Student: The target is a DUF255 domain-containing protein from Sulfurimonas, possibly just one domain of it.

Target: MRKLLLIALLATLSFAQSYKDFARDYGYETVYSVAFAKAKKEKKPILMVQVTNYCPWCRKLEKKVLAKEKINTDIHKRFIPLIVNREEAVLPKRFTTPIVPVTYIIDYKDDTKFTKIMGYKNKKDFAHLIK

Starting minibinder: MRKIYKDGNNYYYYDEDGNRVYLPSKGFQYADQVTEEDQEELERLAREHDLEDEEADADWDAEQ

Where is the site?

Tutor: It spans the target's Y54–K60 stretch, P98–V100 loop, F114–M118 strand and the following residues through L129. All structures and binding effects here are model predictions, so experiments might show something different. Mutated residues are the binder's, and the partners they touch are the target's.

Student: What about N19T, L45W and A46Y? N19 hydrogen-bonds to the target's T112 and F114 backbone, L45 grazes W57, and A46 touches W57 and K60.

Tutor: This candidate is predicted to bind more weakly. Both new rings meet W57, but the binder's H49 loses it, and threonine drops the hydrogen bonds. Either loss may matter.

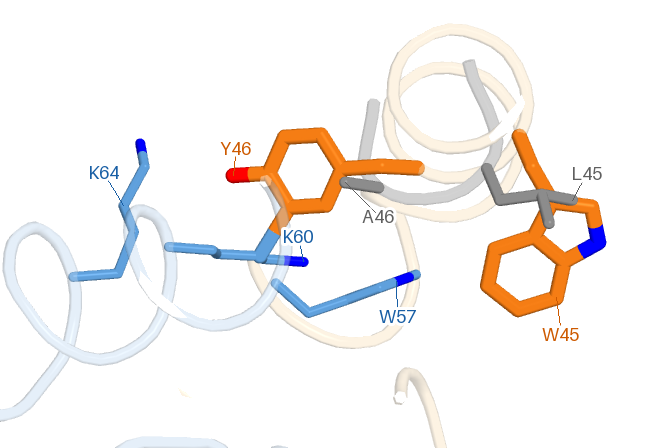
A46Y and L45W near W57, K60 and K64, with old side chains gray, new ones orange and target residues blue. The close-ups each come from a single predicted structure, whose polar contacts are dashed; the description keeps to bonds found in a majority of the models.

Student: And R20Y, L42F and D61P? R20 pairs backbones with K116, L42 rests on P56, and D61 salt-bridges K123.

Tutor: Binding is predicted to be far weaker, with no reliable placement. Proline may disrupt the binder's helix.

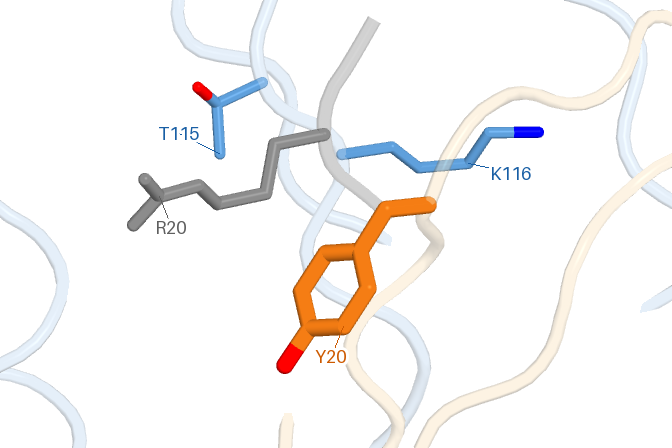
R20Y overlaid on the parent's pose near T115 and K116.

Student: D7F, D53E and A56F? D7 hydrogen-bonds to H128, D53 holds K60 and Y120, and A56 brushes N122 and K124.

Tutor: They are predicted to be damaging. The phenylalanines find partners, H128 and L129 for F7 and P56, W57 and K60 for F56, but the binder shifts and E53 disengages. The added bulk may displace it.

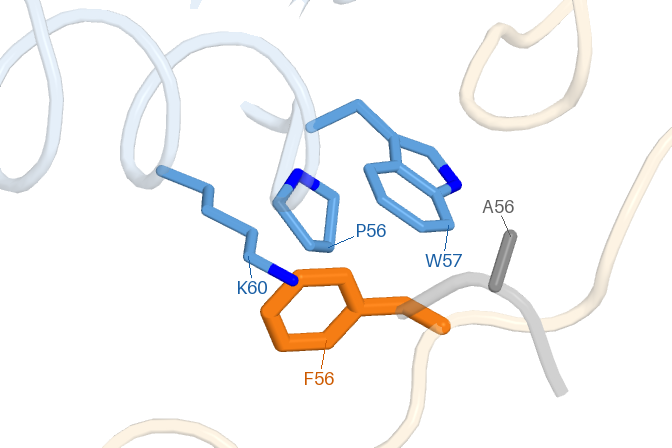
A56F near P56, W57 and K60, with the old binder overlaid on the new pose.

Student: N10M, Q29R and Y30H? N10 hydrogen-bonds to K121 and Q29 to Y54's backbone, while Y30 lies against P98 and I99.

Tutor: These are predicted to be tolerated. M10 packs against K121, D125 and L129, R29 hydrogen-bonds to T52, and H30 barely reaches its partners. Gains may offset losses.

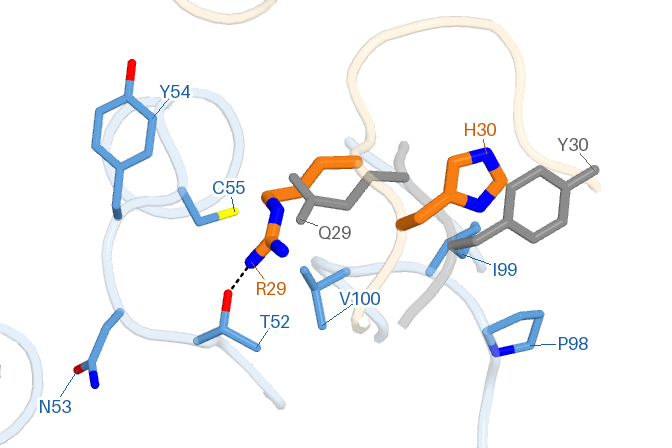
Q29R and Y30H near T52, Y54 and P98–V100.

Student: D7R, N10H and A31G? D7 and N10 bond to H128 and K121, and A31 pairs backbones with P98.

Tutor: Weaker binding is predicted. Both side-chain hydrogen bonds disappear, and glycine keeps the pairing but may loosen the loop.

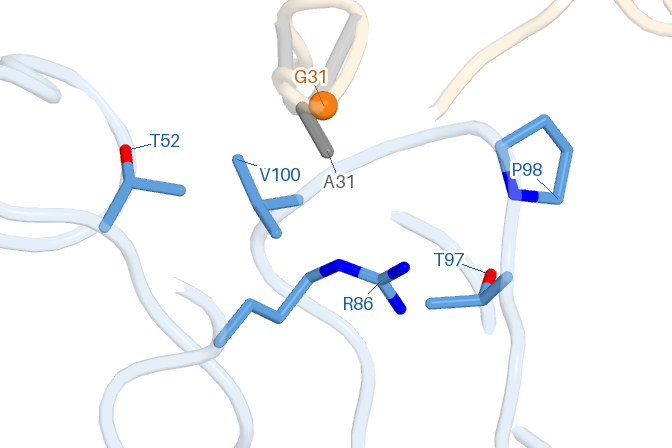
A31G near R86, P98 and V100.

Student: Y22S, D53E and D57G? Y22 covers T115, I117 and L129, D53 holds K60 and Y120, and D57 bonds to K123's backbone.

Tutor: The set is predicted to be severely damaging, leaving the pose uncertain. Serine probably cannot cover that largely hydrophobic patch, and glycine may weaken the helix.

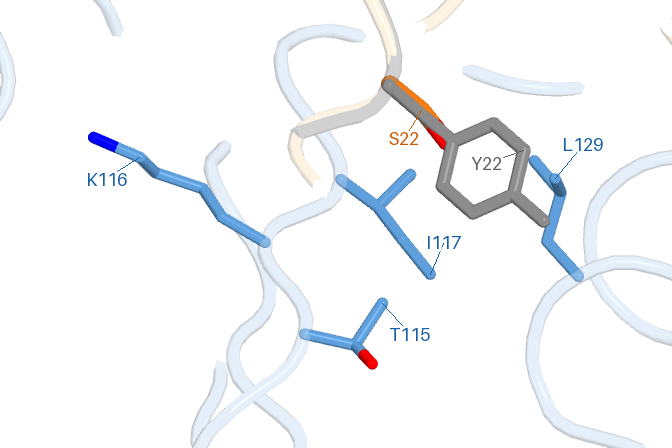
Y22S near T115, I117 and L129.

Student: A31V, V34P and H49N? A31 pairs with P98, V34 has no steady partner, and H49 leans on W57.

Tutor: This candidate is predicted to bind more tightly and becomes the parent sequence. V31 adds packing against R86, P98 and I99, P34 grazes Y54, and N49 keeps W57 while hydrogen-bonding to K60. Better filling, a stiffer loop and the new bond could all contribute.

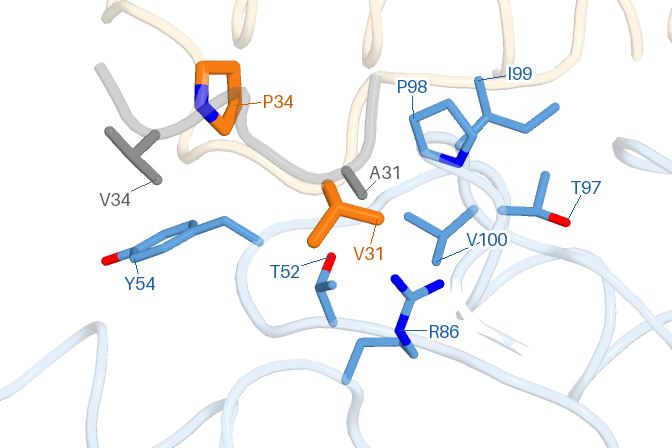
A31V and V34P near Y54, R86, P98 and I99.

Student: G27V, V31F and D57K? G27 pairs backbones with Y120, V31 sits against R86, P98 and I99, and D57 touches K123.

Tutor: Far weaker binding is predicted, without a dependable pose. The larger residues may crowd the loop, and lysine may repel K123.

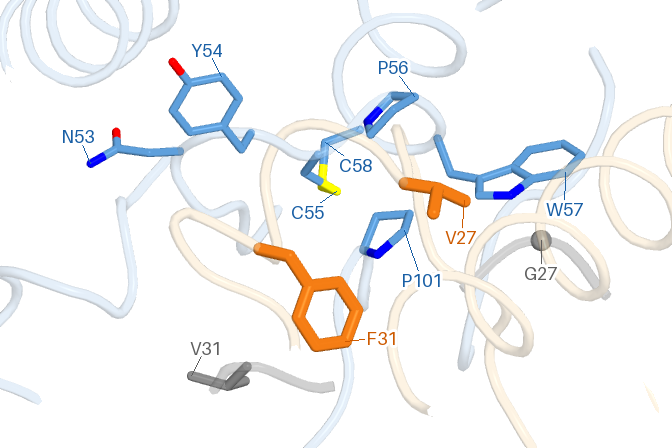
V31F and G27V overlaid on the parent's pose near Y54, W57 and P101.

Student: Q33L, D53E and D61R? Q33 skims Y54, while D53 and D61 salt-bridge K60 and K123.

Tutor: Predicted binding is essentially unchanged. L33 still skims Y54 and both salt bridges go, so neither seems essential here.

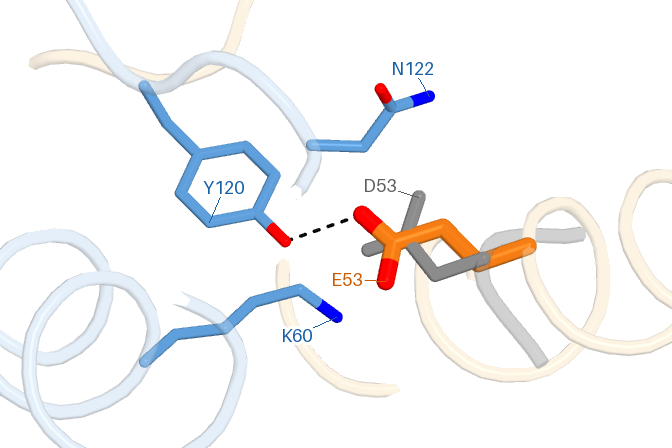
D53E near K60, Y120 and N122.

Student: Y30F, Q39E and L45M? The old residues touch I99, Y54 and W57, respectively.

Tutor: The trio is predicted to be tolerated. Each keeps its partner, suggesting that the binder's Y30 hydroxyl is dispensable.

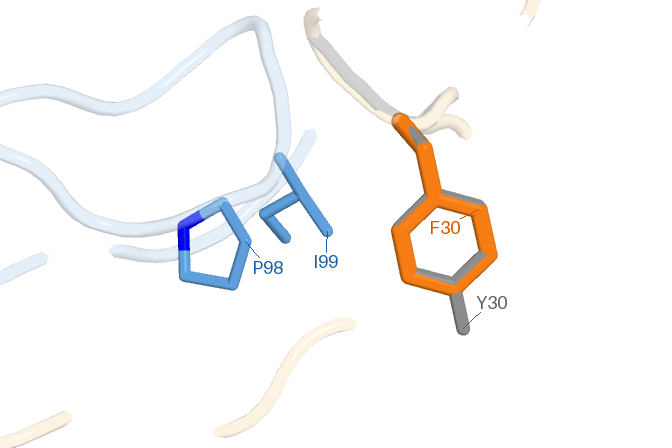
Y30F near P98 and I99.

Student: G27F, P34L and D61Y? G27 pairs with Y120, P34 grazes Y54, and D61 salt-bridges K123.

Tutor: They are predicted to be very damaging. None of the replacements holds a steady contact. Since losing D61's bridge is tolerated elsewhere, the ring at 27 is a likelier cause.

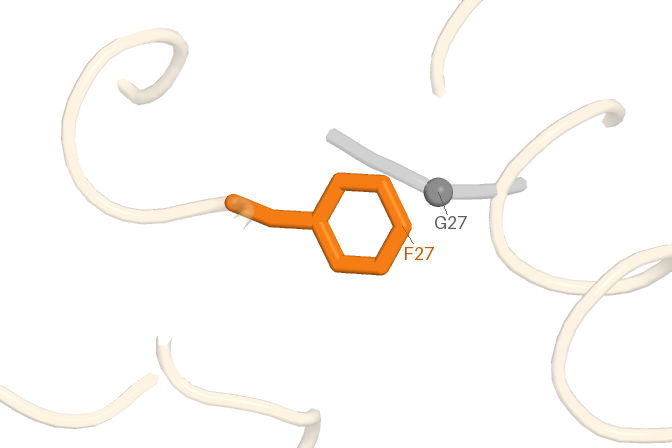
G27F, with the old binder overlaid on the new pose.

Student: L23I, Q33E and D57N? L23's backbone bonds to K121, Q33 skims Y54, and D57 touches K123.

Tutor: The prediction is about level. I23 and E33 keep those contacts, and N57 adds hydrogen bonds to the K123 and K124 backbone. The contacts don't explain why that brings no gain.

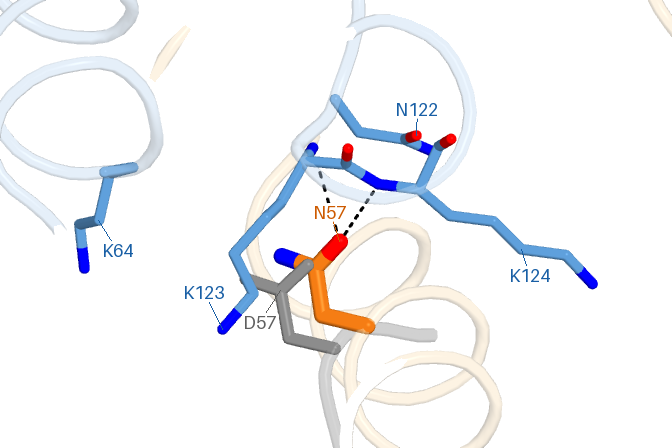
D57N near K123 and K124.

Student: R20L, Y22F and G27R? R20 pairs backbones with K116, Y22 with K116 and M118, and G27 with Y120.

Tutor: This candidate is predicted to bind much more weakly and has no trustworthy pose. Phenylalanine preserves the ring at 22, so suspicion falls more on replacing glycine, though nothing isolates it.

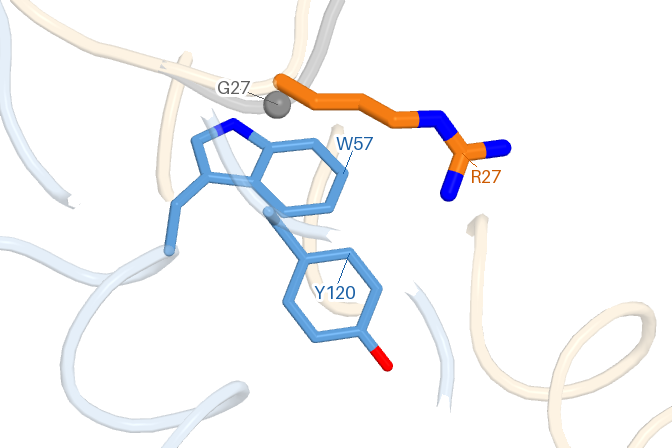
G27R near W57 and Y120.

Student: N9E, G27P and Q29W? N9 brushes D125, G27 pairs with Y120, and Q29 bonds to the Y54 and V100 backbone.

Tutor: The combination is predicted to be damaging. The hydrogen bonds at 27 and 29 vanish, and the binder's V31 loses R86 and I99. Proline lacks an amide hydrogen and restricts the backbone, which may reshape the loop.

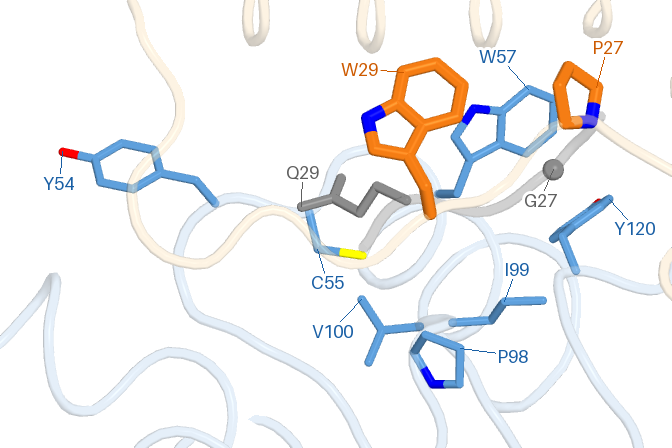
Q29W and G27P near W57, V100 and Y120.

Student: N9V, R20K and P24I? N9 brushes D125, R20 pairs with K116, and P24 rests on M118.

Tutor: Binding is predicted to weaken. Yet those contacts survive, K20 adds T115 and I24 adds I99, so they offer no explanation. Proline's rigidity might matter.

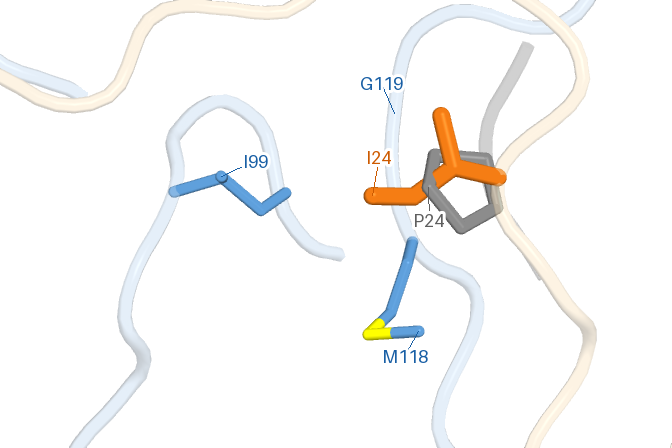
P24I near I99 and M118.

Student: N10Y, V21D and A46I? N10 touches K121 and L129, V21 lies on K116 and M118, and A46 meets W57 and K60.

Tutor: These are predicted to be strongly damaging. Y10 trades its K121 bond for D125, and D21 salt-bridges K116 but abandons M118. I46 disengages and the binder's helix loses P56, perhaps because isoleucine is too bulky.

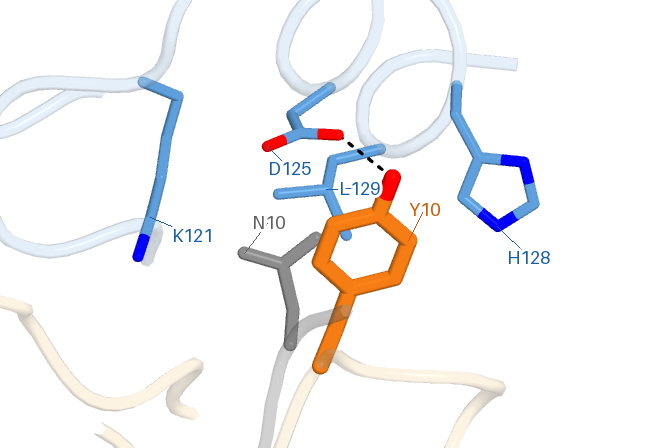
N10Y near K121, D125, H128 and L129.

Student: Q39Y, L42N and L45E? The old residues lie against Y54, P56 and W57, respectively.

Tutor: Together they are predicted to be advantageous, giving a new parent sequence. Y39 spans Y54 and P56, N42 spans P56 and W57, and E45 keeps W57. Broader coverage of these rings probably helps.

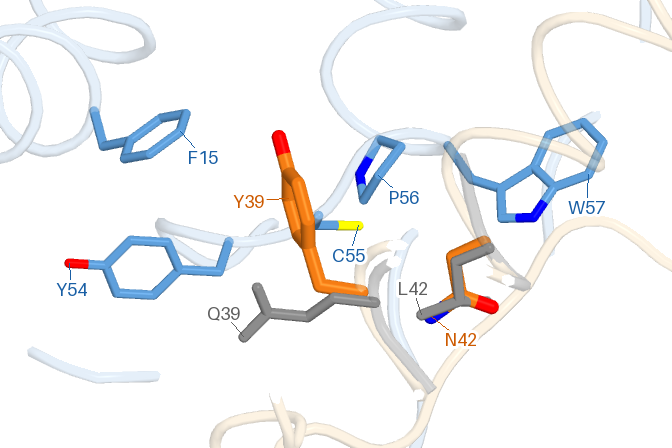
Q39Y and L42N near Y54, P56 and W57.

Student: P34V, N42M and N49H? P34 now packs against Y54, N42 touches P56 and W57, and N49 touches W57 and bonds to K60.

Tutor: This candidate is predicted to bind more weakly. V34 keeps Y54, but M42 misses W57 and H49 lacks the K60 bond, both plausible costs.

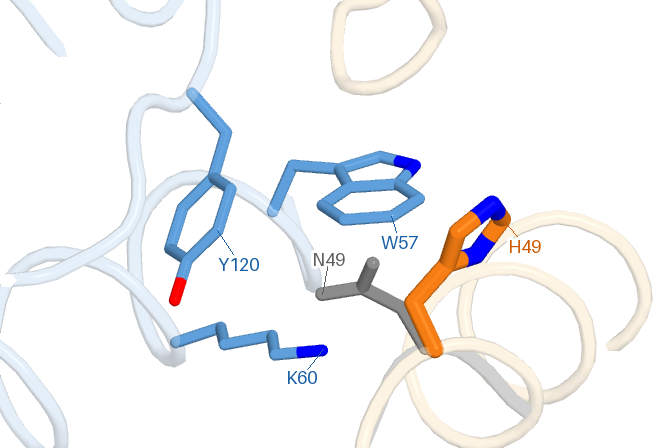
N49H near W57, K60 and Y120.

Student: R2P, Q33E and E41R? Q33 skims Y54, and the others have no steady partner.

Tutor: They are predicted to be tolerated. None makes a lasting contact, which probably explains the lack of change.

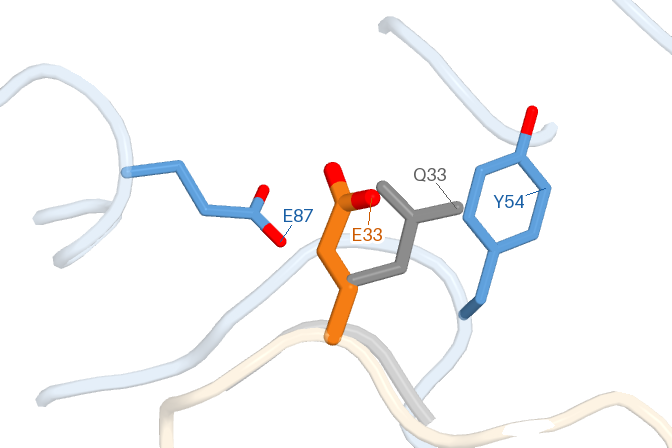
Q33E near Y54 and E87.

Student: Which design is best overall?

Tutor: The parent sequence carrying A31V, V34P, Q39Y, L42N, L45E and H49N, predicted to bind far more tightly than the start.

Final sequence: MRKIYKDGNNYYYYDEDGNRVYLPSKGFQYVDQPTEEDYEENEREARENDLEDEEADADWDAEQ

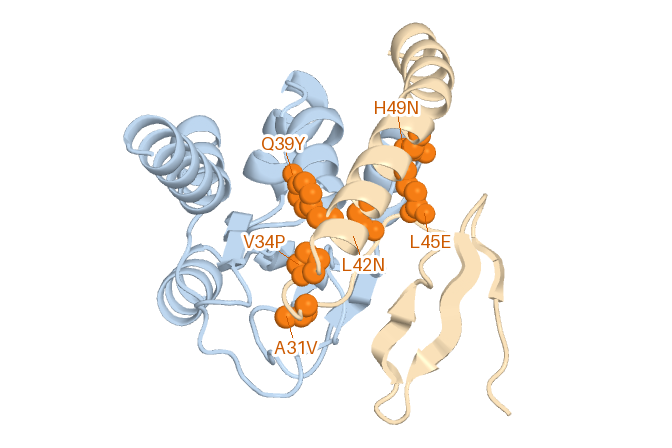
The final complex, with the target pale blue, the binder pale orange and changed side chains as orange spheres.

Student: What does this target want from a binder?

Tutor: The predictions favor a strand paired with the target's K116 and M118, with hydrophobic cover from binder V21 and Y22. In the binder's loop they favor G27 beside target Y120, rigid P24 and P34, and a compact valine at 31 against target P98 and I99.

Along the binder's helix, they favor an aromatic at 39, asparagines at 42 and 49, and a small residue at 46 around the target's Y54, P56, W57 and K60. Binder W60 stays against target I71 and A127, though no candidate tests it.

They disfavor replacing binder G27, enlarging A46, putting a charge at 21, stripping the ring from 22, or placing proline or glycine in the helix. Because mutations come in groups, these single-position preferences remain inferences.